Side-chain substitutions in a minibinder against RimO

The surface that this binder covers is largely helical, with hydrophobic side chains lying among charged ones. It belongs to the MTTase N-terminal domain of the ribosomal protein uS12 methylthiotransferase RimO from Prochlorococcus marinus. All structures and binding outcomes here are computed predictions, not laboratory measurements.

Target sequence: SKVAFSHVGCEKNLVDTEHMQGLLDKEGYEVDSNINDANVVVVNTCSFIETAREESIRKILEYTNQGKEVIVAGCMAQHFKDELIREIPEIKGLVGTGDYQKIAKVLDRVEQ

Starting binder, 86 residues: HHESEEIKELKKEFRKLIKKLARAMKEGADKREIKELIKQIQKIANALIEKMTNPFDRRILRVYIAILLKRLEEELEKDAEEEEEN

A model of the two together, with the target as the first chain:
Amino acid sequence: SKVAFSHVGCEKNLVDTEHMQGLLDKEGYEVDSNINDANVVVVNTCSFIETAREESIRKILEYTNQGKEVIVAGCMAQHFKDELIREIPEIKGLVGTGDYQKIAKVLDRVEQ
Amino acid sequence: HHESEEIKELKKEFRKLIKKLARAMKEGADKREIKELIKQIQKIANALIEKMTNPFDRRILRVYIAILLKRLEEELEKDAEEEEEN
């Protein structure tokens, strides 16, 4: 299965993205840099800066509107889980900053 | 698509307030200033949601407001906890 990652404007998120990609590679997932070719997109969000928060929301909604199965990861998933679930019920999974090791389990459920 | 001048002006003010909030948070501004800025942003965003016709943009703003309100709630909880400590 092809999984793409999208991350918003925070350099700290790159290390976490690489960690999740490594975990998925070990589980046999194909991590693809081309979002257009993937059916599943992990959006690694940053909520440290107010101006980055709108961009994160925009990317999540753009990918769900394109028919992608979206998993939200990172700071917004950690801190605003309830708000995201309530406002964007299309989200297929959430992975907080303390739960990156669970990304493969979350993807297994989405791929079913 | 056609957009009213009122919507354009509200969008300009919204963006100005977001930048002001971002600067205030980076500089460690007083929590009363942060609270007031979030209330002003909420008022502008609500006006935009009522006037805009693009449902995608309206939804982005709804989600953004929900998150801003959570941020405000957390700031108020922090103030109450600090006042209660001896």

The binder meets the target mainly through its third helix. Each mutant is made from, and compared with, the best design so far, called the current lead. All substitutions are in the binder, and target residues are identified as such.

The first mutant combines R59H and I60F in helix 3. R59 touches target L61, hydrogen-bonds to the backbone of target E87 and forms a salt bridge with target E90, while I60 lies against target I57, R58 and L61. This pair of substitutions is predicted to favor binding, and the mutant becomes the current lead. H59 gives up the salt bridge but keeps the other contacts, and F60 covers target E54, I57 and R58. A broad ring may suit this patch, although neither change is tested alone.

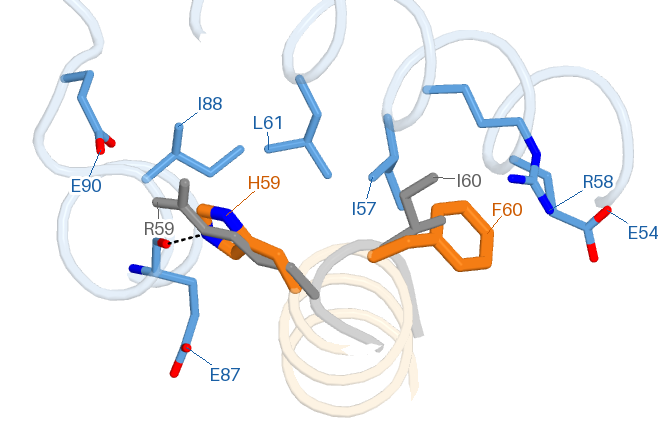
R59H and I60F near target I57, R58, L61 and E87, with old side chains gray, new ones orange and target residues blue. Throughout, dashed lines are the polar contacts of just the one model drawn; the discussion ignores those that don't recur across predictions.

F56L and F60Y alter two rings, the first resting on target L61 and E62, the second on target E54, I57 and R58. With these substitutions, the modelled complex stays about as stable as before, and the lead is retained. L56 keeps only target L61, while Y60 preserves the phenylalanine's contacts, suggesting that either ring can serve at position 60.

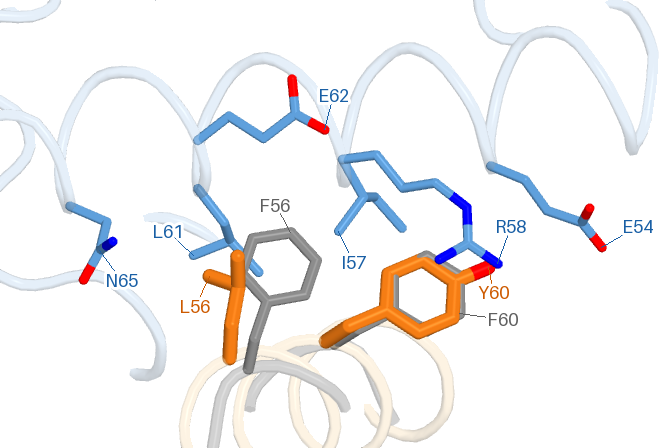
F56L and F60Y beside target E54, I57, R58 and L61.

I38F replaces a helix 2 residue that has no lasting contact with the target. The I38F form is predicted to grip the target more tightly and becomes the lead. F38 also stays off the target, so contacts do not explain the gain; better packing within the binder is one possibility.

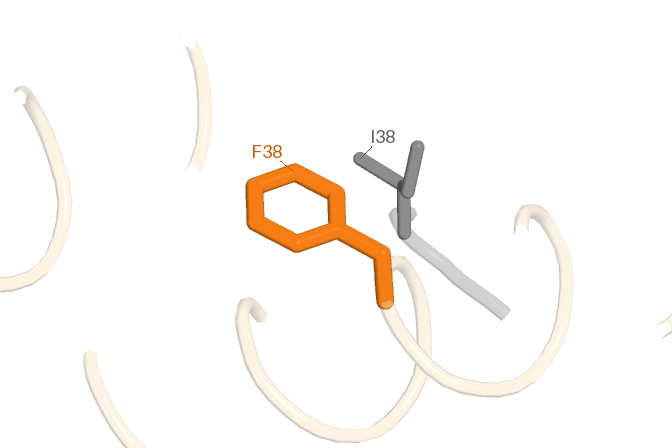
I38F, with no target residue near enough to draw.

H59V, R62K and I67D all fall in helix 3. H59 contacts target L61 and E87, R62 grazes target E87, and I67 sits against target I57, M76 and F80. Together these substitutions strongly disfavor predicted binding. The binder shifts to a different pose, with V59 against target E50, R53, E54 and I57, K62 paired with target E50, and D67 out of contact. The cost of burying a carboxylate on a hydrophobic patch may contribute.

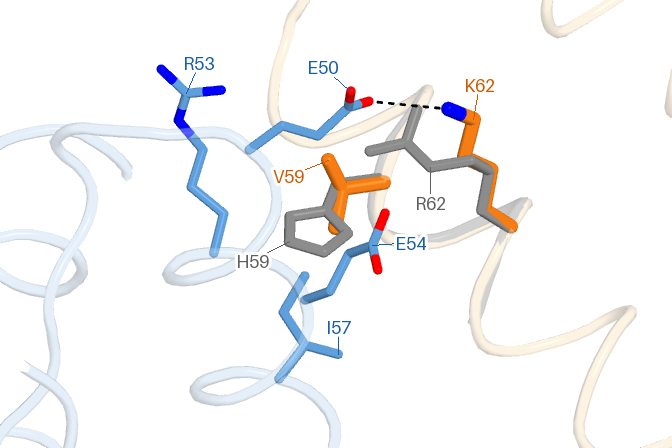
H59V and R62K near target E50, R53, E54 and I57, with the old binder superimposed on the new pose.

Another mutant carries Y64W, A66D and I67F. Y64 hydrogen-bonds to target E50 and lies along target E54 and I57, A66 meets target E83 and E87, and I67 occupies its hydrophobic patch. Owing to these substitutions, the modelled complex weakens greatly. The pose again changes: W64 leaves the interface, D66 pairs with target R58, and F67 meets target R58, L61 and E62. Repulsion between D66 and the target's glutamates, or crowding by the larger rings, could be responsible.

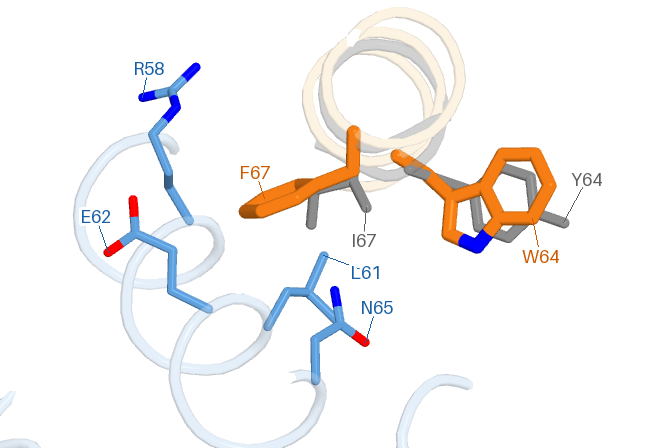
Y64W and I67F with target R58, L61 and E62, the old binder overlaid on the new pose.

F56I, F60M and V63M change both phenylalanines, which between them span target E54 to E62, and a valine lodged against target I57, E87 and I88. This form is expected to grip the target far less tightly. I56 only skims the surface, although both methionines make contact. Binder Y64 and I67 lose target I57, and R71 loses its salt bridge to target E50. Hydrophobic character alone is apparently insufficient without the matching shape.

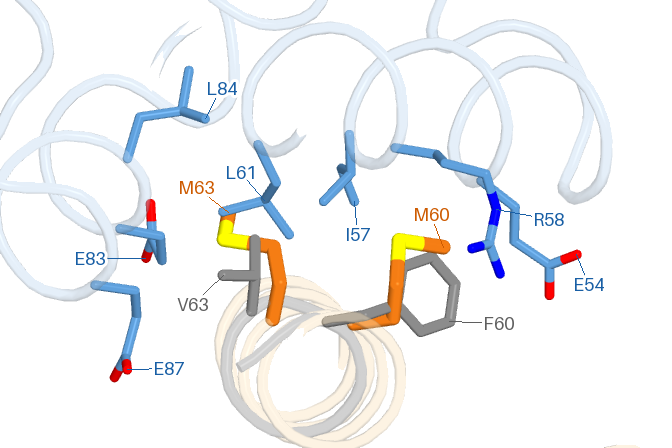
F60M and V63M among target I57, L61, L84 and E87.

K70M and R71E remove two positive charges. K70 lies against target F80 and E83, while R71 pairs with target E50 and touches target R53 and F80. These substitutions are predicted to disfavor binding. M70 keeps the lysine's neighbors, and E71 now forms a salt bridge with target R53. That new pair may not repay the loss of positive charge near the target's glutamates, but the two effects are not separated.

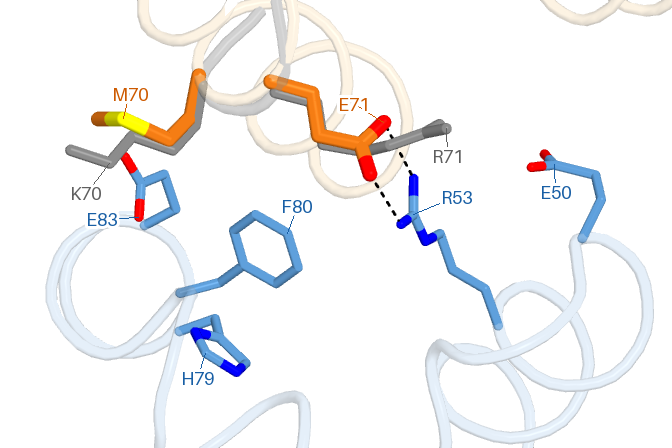
K70M and R71E beside target E50, R53, F80 and E83.

A22M in helix 1 joins E74M and E75H in helix 3, all at positions without persistent target contact. Owing to these substitutions, the predicted complex strengthens, and all three pass into the current lead. M22 just brushes target E50, M74 brushes target H79 and F80, and H75 stays clear. Such light contacts explain little, though removing two acidic side chains may help against a glutamate-rich surface.

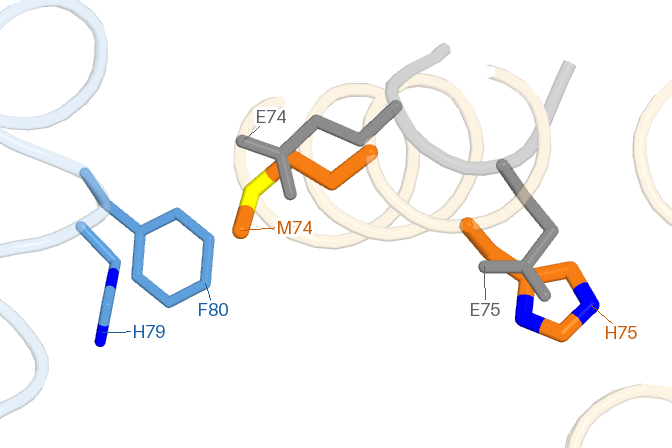
E74M and E75H with target H79 and F80.

L48M and I49L, off the interface in helix 2, accompany I67V, which shortens a residue touching target I57 and F80. This form is predicted to grip about as tightly as the lead, which stays in place. V67 keeps both neighbors and adds target M76, while binder R71 loses its salt bridge. A smaller branched side chain seems adequate here.

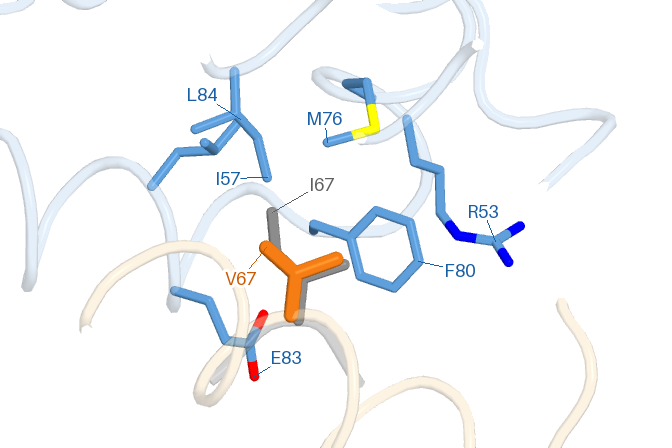
I67V facing target I57, M76 and F80.

R71H replaces the arginine that pairs with target E50, touches target F80 and sits close to the like charge of target R53. The substitution has a neutral influence on predicted binding and is not kept. H71 rests on target R53 and F80 and hydrogen-bonds to the former. That bond and reduced repulsion may offset the lost salt bridge.

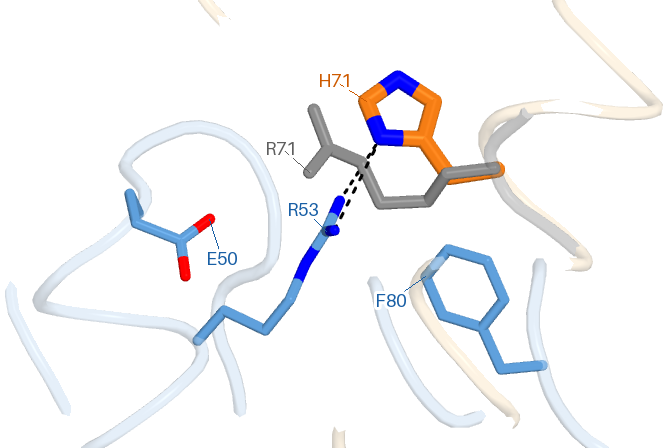
R71H near target E50, R53 and F80.

F56L, H59F and A66H are tried together. F56 covers target R58, L61 and E62, H59 contacts target L61 and the backbone of target E87, and A66 abuts target E83 and E87. With these changes, the computed complex weakens sharply. The binder cannot be placed reliably, so its new contacts are unknown. Phenylalanine lacks histidine's hydrogen-bonding groups, and a ring may not fit at position 66, but both explanations are tentative.

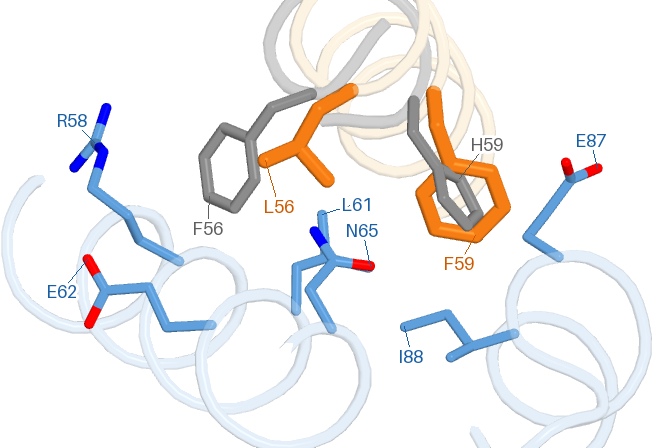
F56L and H59F near target L61, E62 and E87, with the mutant superimposed on the earlier pose.

A66M and K70M put methionine at two positions that together touch target F80, E83 and E87. This form is predicted to hold the target much less tightly, and no dependable pose emerges. A66 may have little room to grow, although K70M also appeared in an earlier weakened mutant and could share the responsibility.

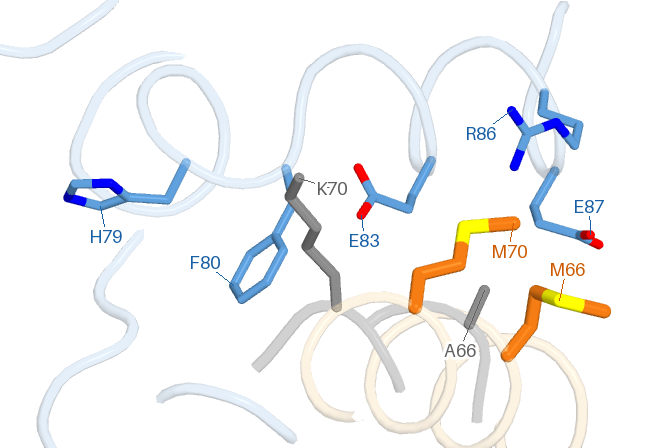
A66M and K70M with target F80, E83 and E87.

G28N, in a loop that does not engage the target, is paired with I67V at the contact with target I57 and F80. The pair has a neutral influence on computed binding, leaving the lead unchanged. V67 again meets target I57, M76 and F80, which probably preserves the hydrophobic fit.

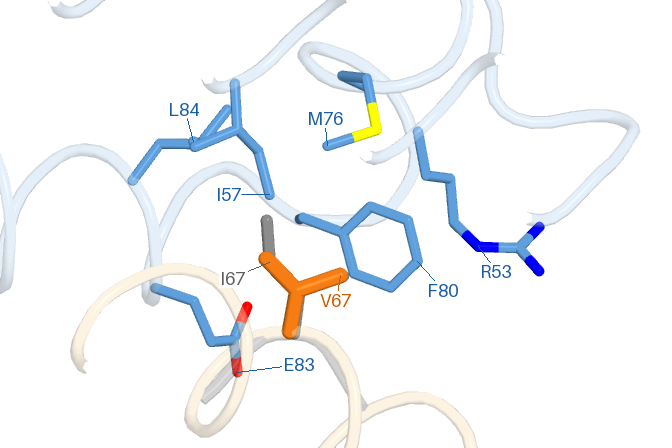
I67V beside target I57, M76 and F80.

K35R and I49L, both outside the interface in helix 2, are likewise combined with I67V opposite target I57 and F80. The modelled complex remains about as stable as before, and the lead stands. This time V67 touches target M76 and F80 but not I57, and binder R71 loses its salt bridge. The patch appears to tolerate small rearrangements.

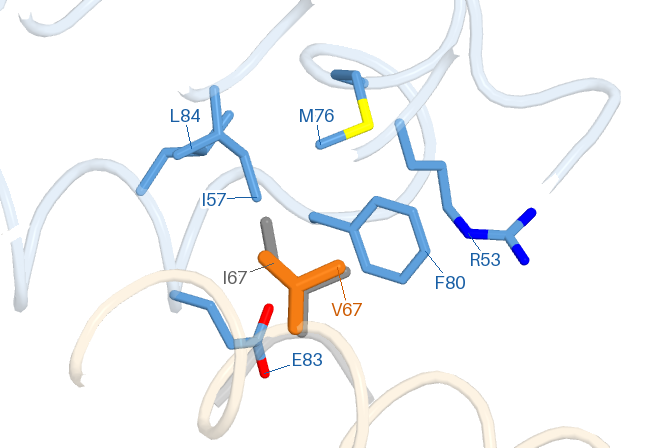
I67V with target I57, M76, F80 and L84.

K20Q in helix 1 and L72V in helix 3 come with I67V; of the old residues, only I67 steadily touches the target. This form is expected to grip about as tightly as the lead and is not adopted. V67 contacts target I57, M76 and F80. The salt bridge from binder R71 to target E50 is again absent, suggesting that it is dispensable.

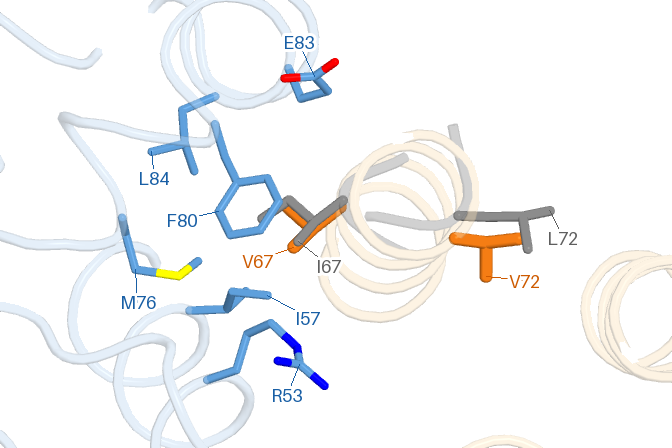
I67V and L72V with target I57, M76 and F80.

F60R exchanges the ring lying over target E54, I57 and R58 for a flexible, charged chain. This substitution within the binding region is predicted to disfavor binding. R60 touches target R58 and L61 but loses target E54 and I57. As the only change, it accounts for the decline, probably by sacrificing hydrophobic contact and placing a positive charge beside target R58.

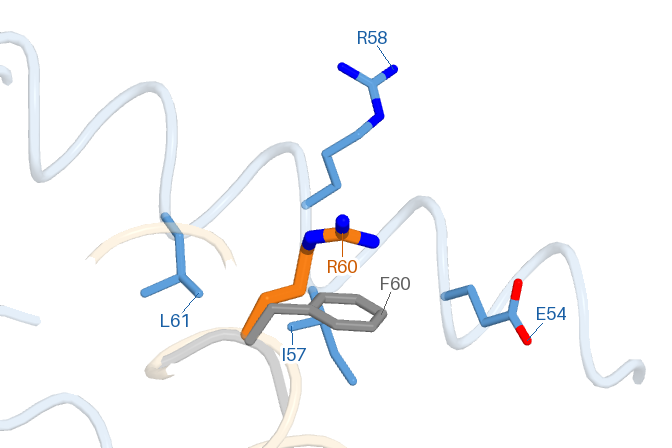
F60R near target E54, I57, R58 and L61.

K12R alters a helix 1 residue that makes no sustained target contact. The predicted complex holds much as before, and the lead is kept. R12 retains the charge and also stays off the target, which likely explains the indifference.

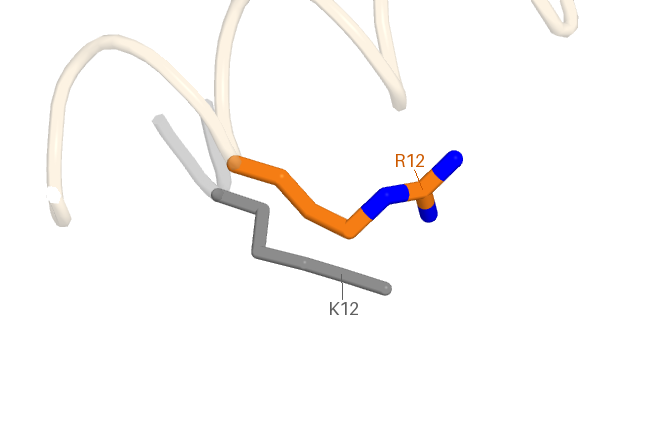
K12R, with no target residue close enough to show.

I18V trims a helix 1 residue that only grazes target E50. The I18V form is predicted to grip about as tightly as the lead and does not replace it. V18 makes the same glancing contact, and binder R15 approaches the like charge of target R58. Position 18 seems peripheral.

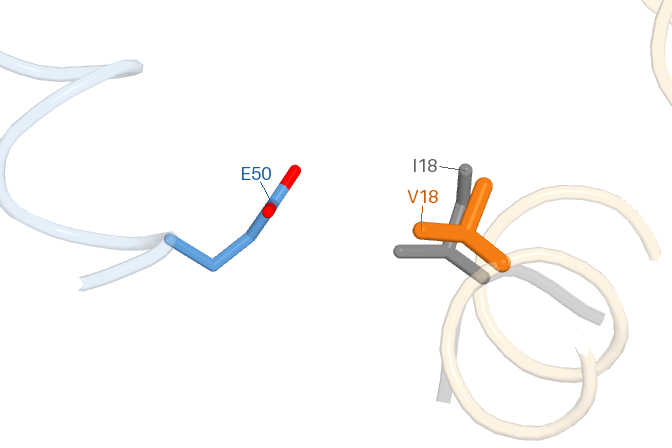
I18V beside target E50.

The best design overall carries A22M, I38F, R59H, I60F, E74M and E75H. It is predicted to bind far better than the starting binder, and its interface is modelled with confidence.

Final sequence: HHESEEIKELKKEFRKLIKKLMRAMKEGADKREIKELFKQIQKIANALIEKMTNPFDRHFLRVYIAILLKRLEMHLEKDAEEEEEN

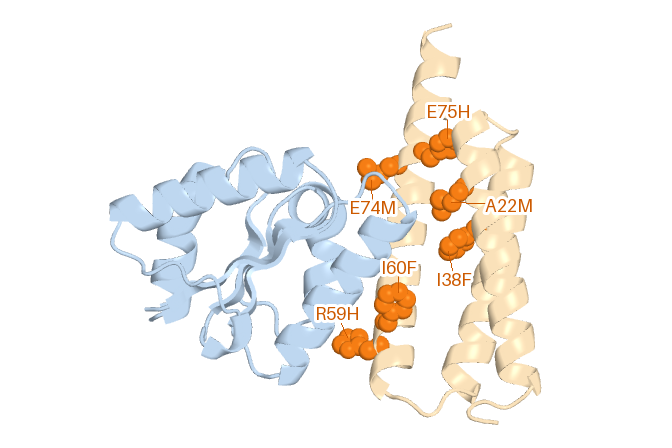
The final complex, with the target pale blue, the binder pale orange and side chains that differ from the start as orange spheres.

Against this target, the predictions favor an interface carried by helix 3. Binder position 60 is best served by an aromatic ring over target E54, I57 and R58, and position 67 by isoleucine or valine against target F80. The favored designs also keep F56 on target L61, V63 on target I57 and I88, a small A66, and K70 beside target F80 and E83, with hydrogen bonds from H59 to the backbone of target E87 and from Y64 to target E50. Support for these residues comes only from combined substitutions. Position 71 accepts arginine or histidine, and changes outside the main contacts, such as I38F, can also improve predicted binding.

The predictions argue directly against arginine at position 60. Less specifically, they disfavor combinations that enlarge position 66, put aspartate or phenylalanine at 67, strip the positive charge from both 70 and 71, or replace both rings at 56 and 60 while lengthening the side chain at 63.